Client: How does a small protein grip a site where greasy side chains sit among charged ones and exposed loop backbone? My target is a pyridoxamine 5'-phosphate oxidase N-terminal domain-containing protein from Micrococcales.

The target sequence is: MDETDHAADDTRLARGILDAATYVVLSTADADGVPWATPVWFAAERYRSLWWVSRPGARHSLNLAARPRFAAIAFDGAARPGTGQGLYLAGRATVVTAADDATHGLSLFTADLARQGADPFDPSLVGEGAAFRLYRAVVEQAWILDPRTGSDVRVPVTL

My starting 84-residue minibinder is: SALSKLKEALKEVLEKSDTFEEFYKLLKGVDTKGLSELEKNVLEAIIIFYKNNPDKGIAMFKNLSKEERIEKVGRFANHASMFH

Here is the predicted structure of the unmutated complex.
């Protein structure tokens, strides 16, 4: 099997992890580099963007306002040791301010909540002046654990 | 539940209110001393929501029974508690 065949298999595996995940653990840092990690409920868009809703005063939101860099991980926290796989992500995330982008991202977020069985969500909860804001992460890099060797080696993957 | 004290306070406010204006005044006056940080954040989110959307508050009192209003605001609290 050549490198191209493994790449397609790896992409399929990584997409499967993201499709199955309800949350990612989002990692951010303040201006001094002090790290912060928090789960966020997200909606994925074409494996390129993640959308979520958070308070603008939350530490991860303040960190992103100062430094728009994130890392994230999706993994099965119930997996037994030695059996787990993970999707590791890195990129940039910002608050959504353009009205058309907000309408688009909120529609995706609402649809994802409905797909997961959550009660209807009023989008007026989110926006300028409201308690919550919409955020968009653009995934620039992704990795999985190498499925060929069974070792704890991260290999890059194109989502 | 994680929202039990807040939901009890919201129920009392809604039981005492016949109009949105009465509801909103009492809502802003809810005693927060016994509430958790999560409950305080959720209460704040509800106060901001009805400040920004008074038409939805008025419609709730026009169109829903007292029991339905309690249920609606309770679901709202559940939604607001999901975001951090």
């Amino acid at each position: 099997m050549d490198e191209t065949d493994h790449a397609a298999d790896d992409t399929r595996l990584a997409r499967g992890i993201l499709d199955a995940a309800t949350y990612v653990v989002l990692s951010t840092a303040d201006a001094d580099g002090v790290p912060w990690a928090t789960p966020v409920w997200f909606a994925a868009e074409r494996y390129r963007s993640l959308w979520w809703v958070s308070r603008p005063g939350a530490r991860h939101s303040l960190n992103l306002a100062a430094r728009p860099r994130f890392a994230a991980i999706a993994f099965d926290g119930a997996a037994r040791p030695g059996t787990g796989q993970g999707l590791y992500l890195a990129g940039r995330a910002t608050v959504v301010t353009a009205a058309d982008d907000a309408t688009h991202g909120l529609s995706l977020f609402t649809a994802d909540l409905a797909r997961q069985g959550a009660d209807p969500f009023d989008p007026s909860l989110v926006g300028e002046g409201a308690a919550f804001r919409l955020y968009r992460a653009v995934v620039e890099q992704a990795w999985i654990l190498d499925p060929r060797t069974g070792s704890d080696v991260r290999v890059p993957v194109t989502l | 539940s994680a929202l039990s004290k807040l939901k009890e306070a919201l129920k009392e406010v809604l039981e005492k209110s016949d109009t949105f204006e009465e509801f909103y005044k009492l809502l802003k006056g809810v005693d927060t001393k016994g509430l958790s940080e999560l409950e305080k954040n959720v209460l704040e989110a509800i106060i901001i929501f009805y400040k920004n959307n008074p038409d939805k508050g008025i419609a709730m009192f026009k169109n829903l029974s007292k029991e339905e209003r309690i249920e609606k605001v309770g679901r709202f609290a559940n939604h607001a508690s999901m975001f951090h």

Consultant: It has to cover nonpolar surface without stranding polar groups that water would otherwise satisfy. All structures and binding outcomes here are computed predictions, and none comes from an assay. We compare each variant with the parent, the best design so far.

Client: Evaluate Asn52Tyr, Lys56Asn and Arg75Tyr together. Binder Asn52 hydrogen-bonds to target Gly129's backbone, Lys56 bonds to target Asp122 and Ser124, and Arg75 rests on target Asp119.

Consultant: The variant is predicted to underperform the parent badly, with no reliable placement on the target. Removing positive charges beside target aspartates may contribute, as may replacing a small hydrogen-bonding group with a ring.

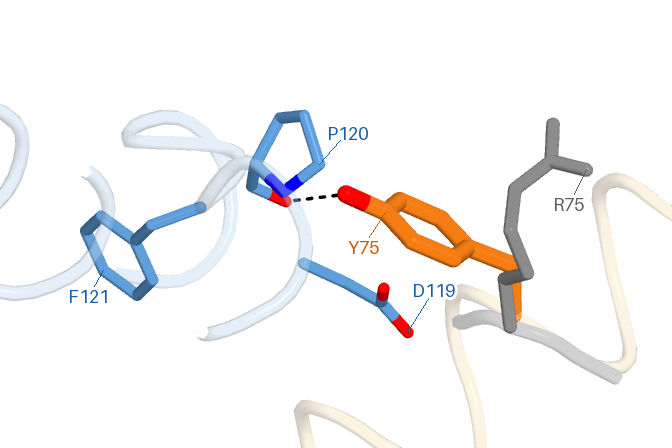
Arg75Tyr near target Asp119, Pro120 and Phe121, with the old side chain gray, the new one orange and target residues blue. Here and below, any dashes link polar atoms that lie close in one sampled model; the description keeps to bonds found in a majority of the models.

Client: Is Phe76Trp with Phe83Ala worth synthesizing for tighter binding? Binder Phe76 has no lasting contact, while Phe83, in the terminal loop, nestles against target Val53, Phe109, Phe121 and Phe132.

Consultant: No, predicted binding is far worse, and no dependable complex emerges. Alanine probably leaves that hydrophobic pocket unfilled, though the tryptophan could also matter.

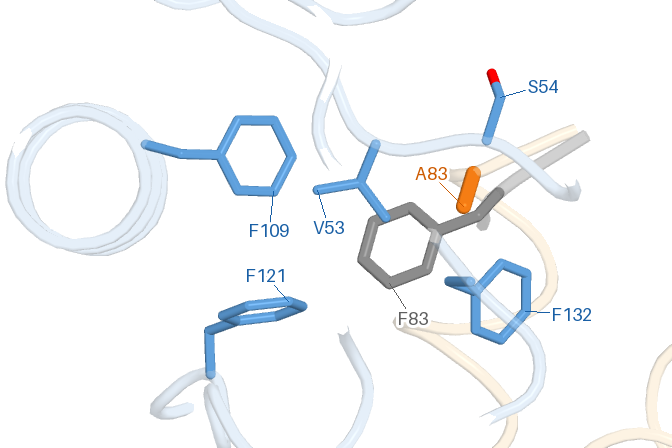
Phe83Ala with target Val53, Phe109, Phe121 and Phe132.

Client: Are Glu71Asp, Gly74Phe and His84Gln harmful or helpful? Of these binder residues, only His84 engages the target, bonding backbone to backbone with its Arg55.

Consultant: Helpful, by prediction, so this becomes the parent. Gln84 keeps that bond, Asp71 and Phe74 stay off the target, and binder Asn41 loses its backbone bond to Arg55. The contacts don't explain the gain.

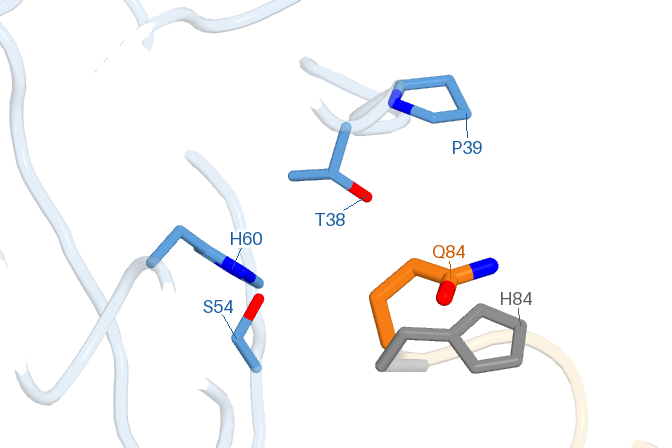
His84Gln with target Thr38, Pro39, Ser54 and His60.

Client: Does Gly34Asp with Gln84Leu bind less or more avidly? Binder Gly34 lies in a loop with no steady contact, and Gln84 has that backbone bond.

Consultant: Less avidly, in the prediction. Asp34 stays clear, and Leu84 leans on target Arg55 and Phe132 without the bond. Binder Asn41 and Phe49 slip off target Arg55 and Leu125, respectively, so the new packing may cost more than it returns.

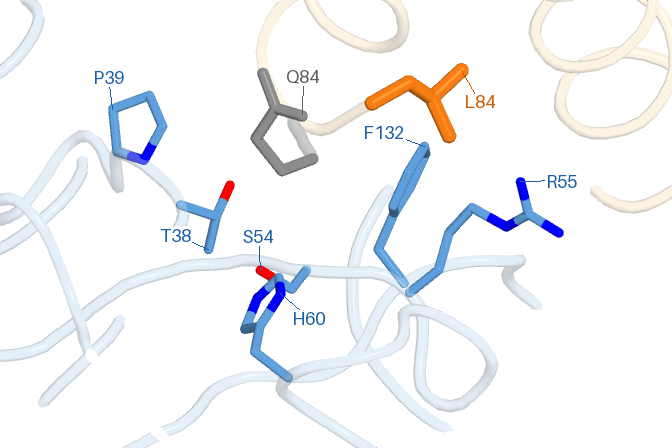
Gln84Leu with target Ser54, Arg55, His60 and Phe132.

Client: Do Phe49Arg and Asn53His bring stronger binding? Helical Phe49 covers target Asp122, Ser124 and Leu125, and binder Asn53 grazes Ser124.

Consultant: No, predicted binding weakens sharply. Arg49 only brushes Asp122 and Ser124, His53 makes no lasting contact, and binder Lys56 loses its bonds to both. Despite new contacts from binder His79 and Gln84, this patch seems to favor a broad ring over a complementary charge.

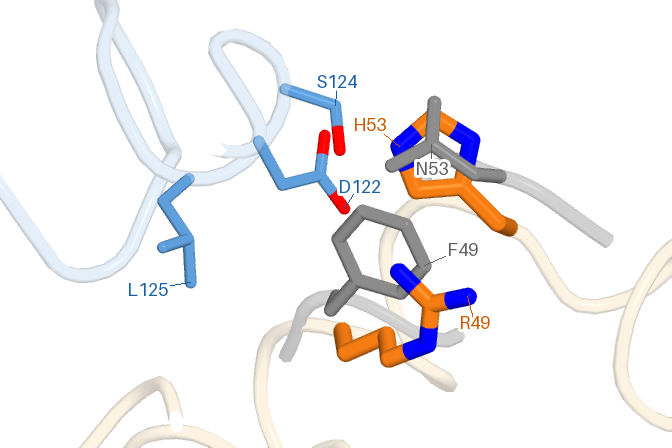
Phe49Arg and Asn53His with target Asp122, Ser124 and Leu125.

Client: How do Phe49Trp and Met82Gln compare with the parent? Binder Phe49 covers that same patch, and Met82 lies against target Trp41.

Consultant: They probably underperform it by a wide margin, and the binding pose is uncertain. Tryptophan may be too bulky, or polar glutamine a poor substitute for methionine against an aromatic ring.

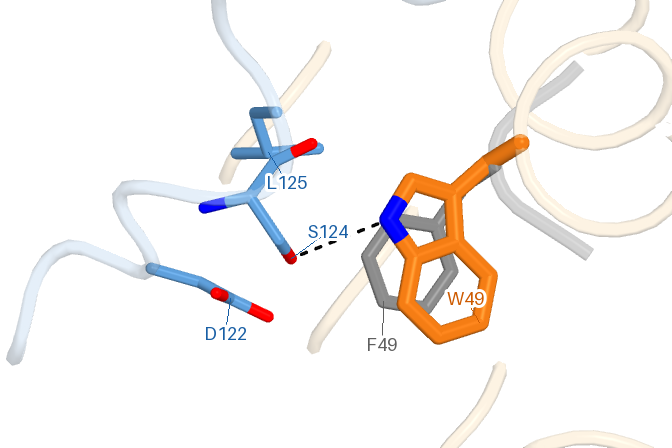
Phe49Trp with target Asp122, Ser124 and Leu125.

Client: Is Asn52Ser with Phe83Asn worth making? Binder Asn52 bonds to target Gly129, and Phe83 touches target Val53, Phe109 and Phe132.

Consultant: No, it is expected to bind far worse, with no convincing pose. Serine may be too short to reach, and an amide is costly to bury among hydrocarbon side chains.

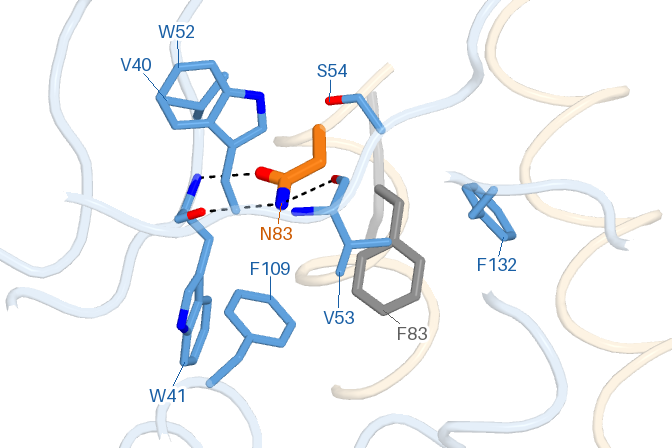
Phe83Asn with target Trp41, Val53, Phe109 and Phe132.

Client: Would Asn78Asp and His79Leu harm or help? Binder Asn78 has no steady contact. His79, on the last helix, bonds to the backbone of target Asp119 and Pro120 and touches Asp119 and Phe121.

Consultant: They are predicted to help, and both carry forward. Asp78 stays off the target, Leu79 keeps only the Phe121 contact, and binder Asn53 gains a hydrogen bond to target Ser124. Histidine's bonds appear dispensable, perhaps because they scarcely repaid the cost of shedding water.

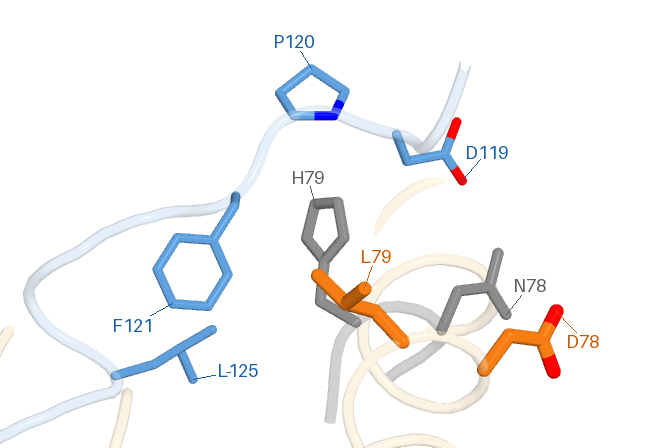
His79Leu and Asn78Asp with target Asp119, Pro120, Phe121 and Leu125.

Client: Is Asn41Asp with Gln84Pro a more or less avid binder? Binder Asn41 touches target Arg55, while Gln84 makes backbone bonds with target Ser54 and Arg55.

Consultant: Less avid, as modelled. Yet Asp41 forms a salt bridge with Arg55, and Pro84 keeps the bonds while reaching target His60. These contacts don't account for the decline.

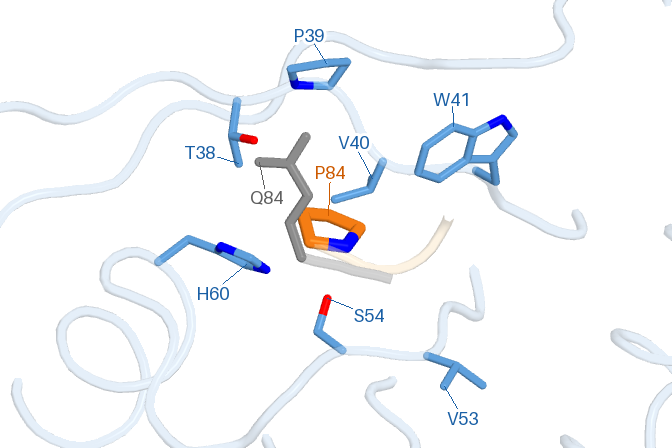
Gln84Pro with target Trp41, Val53, Ser54 and His60.

Client: Do Ala45Gly and Leu79Lys strengthen binding? Binder Ala45 meets target Phe132, and Leu79 meets target Phe121.

Consultant: No, computed binding falls steeply, and the binder finds no clear position. Glycine removes a packing methyl and can loosen a helix, while lysine brings charge to a nonpolar contact. Either could be responsible.

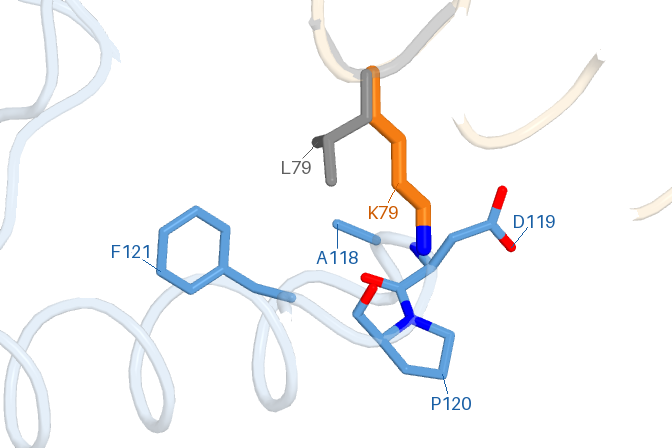
Leu79Lys laid onto the parent's pose, with target Ala118, Asp119, Pro120 and Phe121.

Client: Assess Ile48Arg with Asn53Gln. Binder Ile48 rests on target Ala130 and Ala131, and Asn53 bonds to target Ser124.

Consultant: It probably falls far short of the parent, with no trustworthy pose. Alanine side chains offer arginine's charge no partner, and glutamine's extra length may misplace the amide.

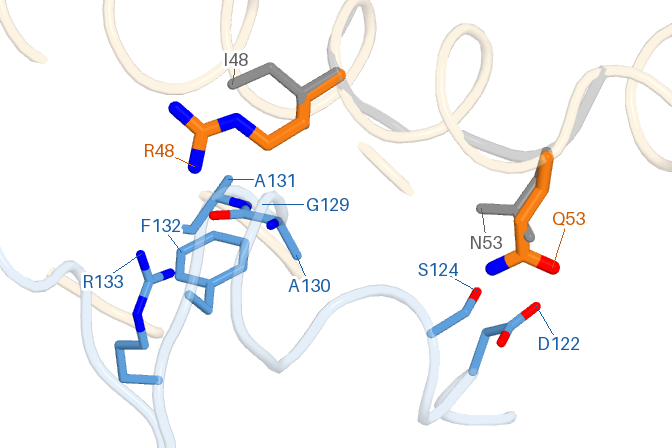
Ile48Arg and Asn53Gln laid onto the parent's pose, with target Ser124, Ala130 and Ala131.

Client: Should I synthesize the variant with Phe49Leu, Asn52Glu and Phe83Ala? Binder Phe49 touches target Asp122 and Leu125, Asn52 bonds to target Gly129, and Phe83 fills the hydrophobic pocket.

Consultant: No, predicted binding is much poorer, and the docking is unresolved. Both rings give way to smaller groups, and glutamate cannot donate a hydrogen bond as asparagine can. Their separate costs are unknown.

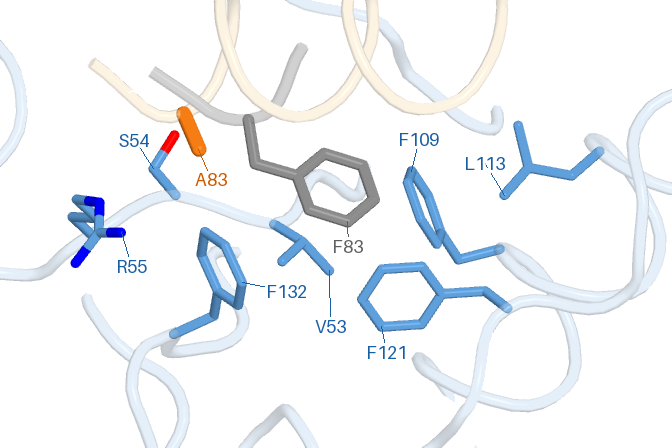
Phe83Ala with target Val53, Phe109, Leu113, Phe121 and Phe132.

Client: Are Ala45Glu and Phe83Tyr helpful or harmful? Binder Ala45 and Phe83 both contact target Phe132, the latter from within the pocket.

Consultant: Very harmful, the prediction says, leaving no credible complex. Glutamate may crowd a snug nonpolar spot, and tyrosine's hydroxyl may lack room or a partner.

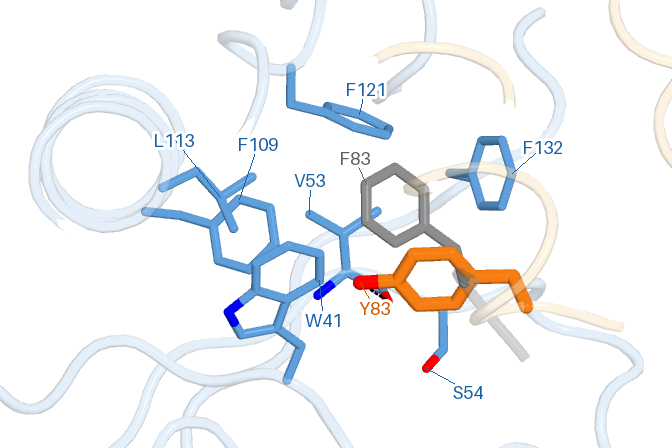
Phe83Tyr with target Val53, Phe109, Phe121 and Phe132.

Client: Does Asn63Gly with Ala80Leu bind less or more avidly? Binder Asn63 has no lasting contact, and Ala80, on the last helix, touches target Phe132.

Consultant: Far more avidly, by prediction, making it the new parent. Leu80 spans target Leu125 and Phe132, and binder Phe83 now reaches target Leu113, although Leu79 leaves target Phe121. Leucine plausibly fills space that alanine left empty. Gly63 stays off the target, but an indirect contribution is possible.

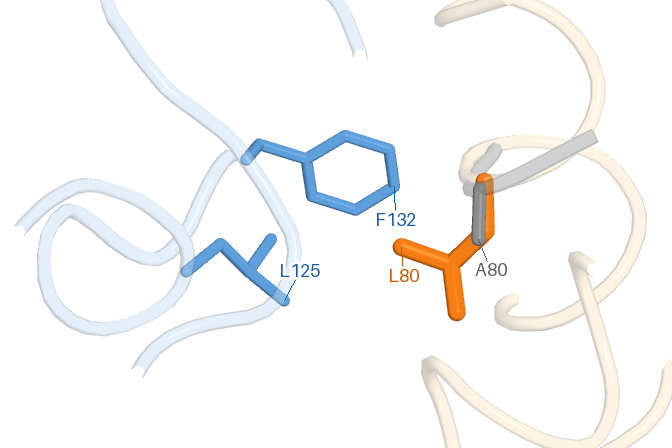
Ala80Leu with target Leu125 and Phe132.

Client: Do Asn41Lys and Asn53Ser give stronger binding? Binder Asn41 touches target Arg55, and Asn53 bonds to target Ser124.

Consultant: No, modelled binding weakens. Lys41 adds a backbone bond to Arg55, and binder Lys56 bonds to Ser124, but Ser53 only skims that serine and binder Phe83 loses target Leu113. Those losses may outweigh the gains.

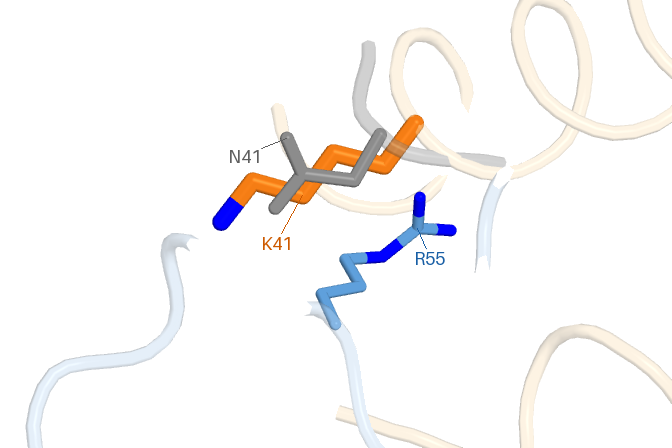
Asn41Lys with target Arg55.

Client: Evaluate Phe49Pro with Gln84Glu. Binder Phe49 covers target Asp122 and Leu125, while Gln84 now only grazes target Ser54, Arg55, Ala58 and His60.

Consultant: It is predicted to underperform greatly. Binder Glu84 and Glu44 both form salt bridges to Arg55, but Pro49 retains only Leu125 and binder Asn53 loses its bond to target Ser124. Proline likely distorts the helix as well as removing the ring.

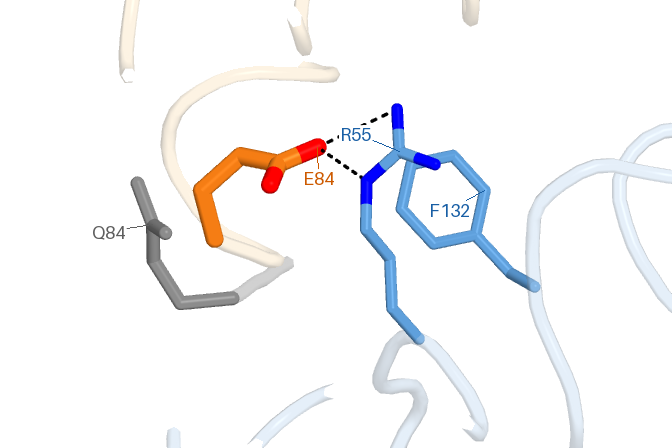
Gln84Glu with target Arg55 and Phe132.

Client: Is Leu80Gln with Gln84Leu worth making? Binder Leu80 sits against target Leu125 and Phe132, and Gln84 has just those glancing contacts.

Consultant: No, expected binding is far worse, with no settled pose. Burying a polar amide at position 80 is a likely cause, though Leu84 also featured in an earlier predicted decline.

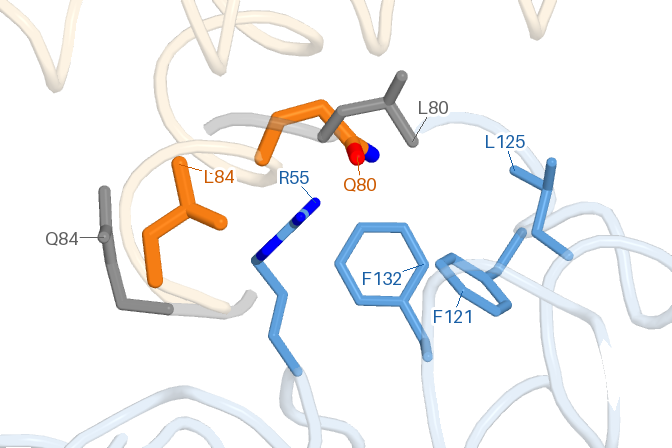
Gln84Leu and Leu80Gln with target Arg55, Phe121, Leu125 and Phe132.

Client: Do Phe49Ala, Phe76Gln and Leu79Met harm or help? Binder Phe49 touches target Asp122 and Leu125, Phe76 now also touches Leu125, and Leu79 skims target Ala118, Asp119 and Pro120.

Consultant: They are predicted to do serious harm. Met79 rests on Asp119, but Ala49 hardly reaches Leu125, Gln76 loses contact, and binder Asn53 releases target Ser124. Uncovering Leu125 probably costs the most.

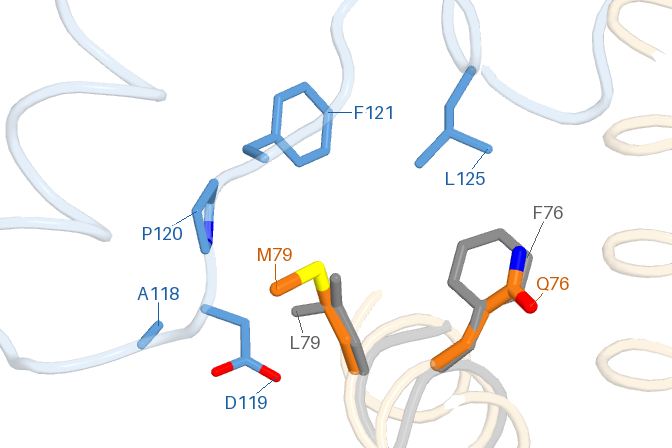
Leu79Met and Phe76Gln with target Asp119, Pro120, Phe121 and Leu125.

Client: Which design comes out best?

Consultant: The one carrying Asn63Gly, Glu71Asp, Gly74Phe, Asn78Asp, His79Leu, Ala80Leu and His84Gln. It has a confidently modelled interface and is predicted to bind far better than the start.

Its sequence is: SALSKLKEALKEVLEKSDTFEEFYKLLKGVDTKGLSELEKNVLEAIIIFYKNNPDKGIAMFKGLSKEERIDKVFRFADLLSMFQ

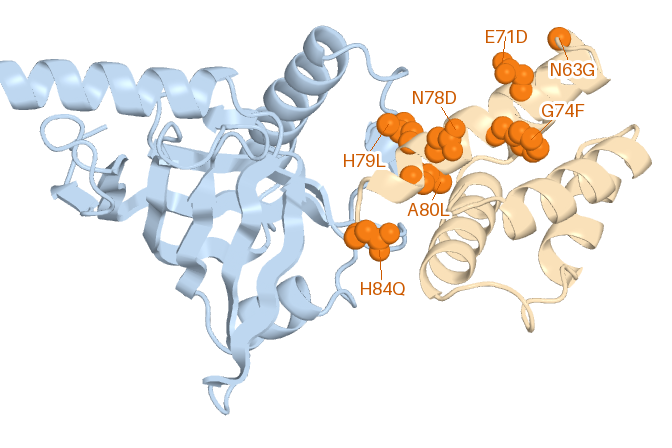
The whole final complex, with the target pale blue, the binder pale orange and side chains that differ from the start as orange spheres.

Client: So what does this target want from a binder?

Consultant: The predictions favor a closely fitted hydrophobic center, though mutations always came in groups, so individual preferences are inferred. Binder Phe83 fills the pocket of target Val53, Phe109, Leu113, Phe121 and Phe132. Leucine at binder position 80 bridges target Leu125 and Phe132, while phenylalanines at 49 and 76 cover Leu125. Small Ala45 fits against target Phe132, Ile48 against target Ala130 and Ala131, and Met82 against target Trp41.

Around that center, they favor binder asparagines at 52 and 53 for target Gly129 and Ser124, and positive side chains at 56 and 75 for target Asp122 and Asp119. Binder position 79 can do without hydrogen bonds, and glutamine serves at 84.

They argue against shrinking the central rings, putting polar or charged groups on the nonpolar contacts, and placing glycine or proline in the helix bearing Ala45 and Phe49. New salt bridges to target Arg55 are not enough, since the variants that gain them are still predicted to bind worse.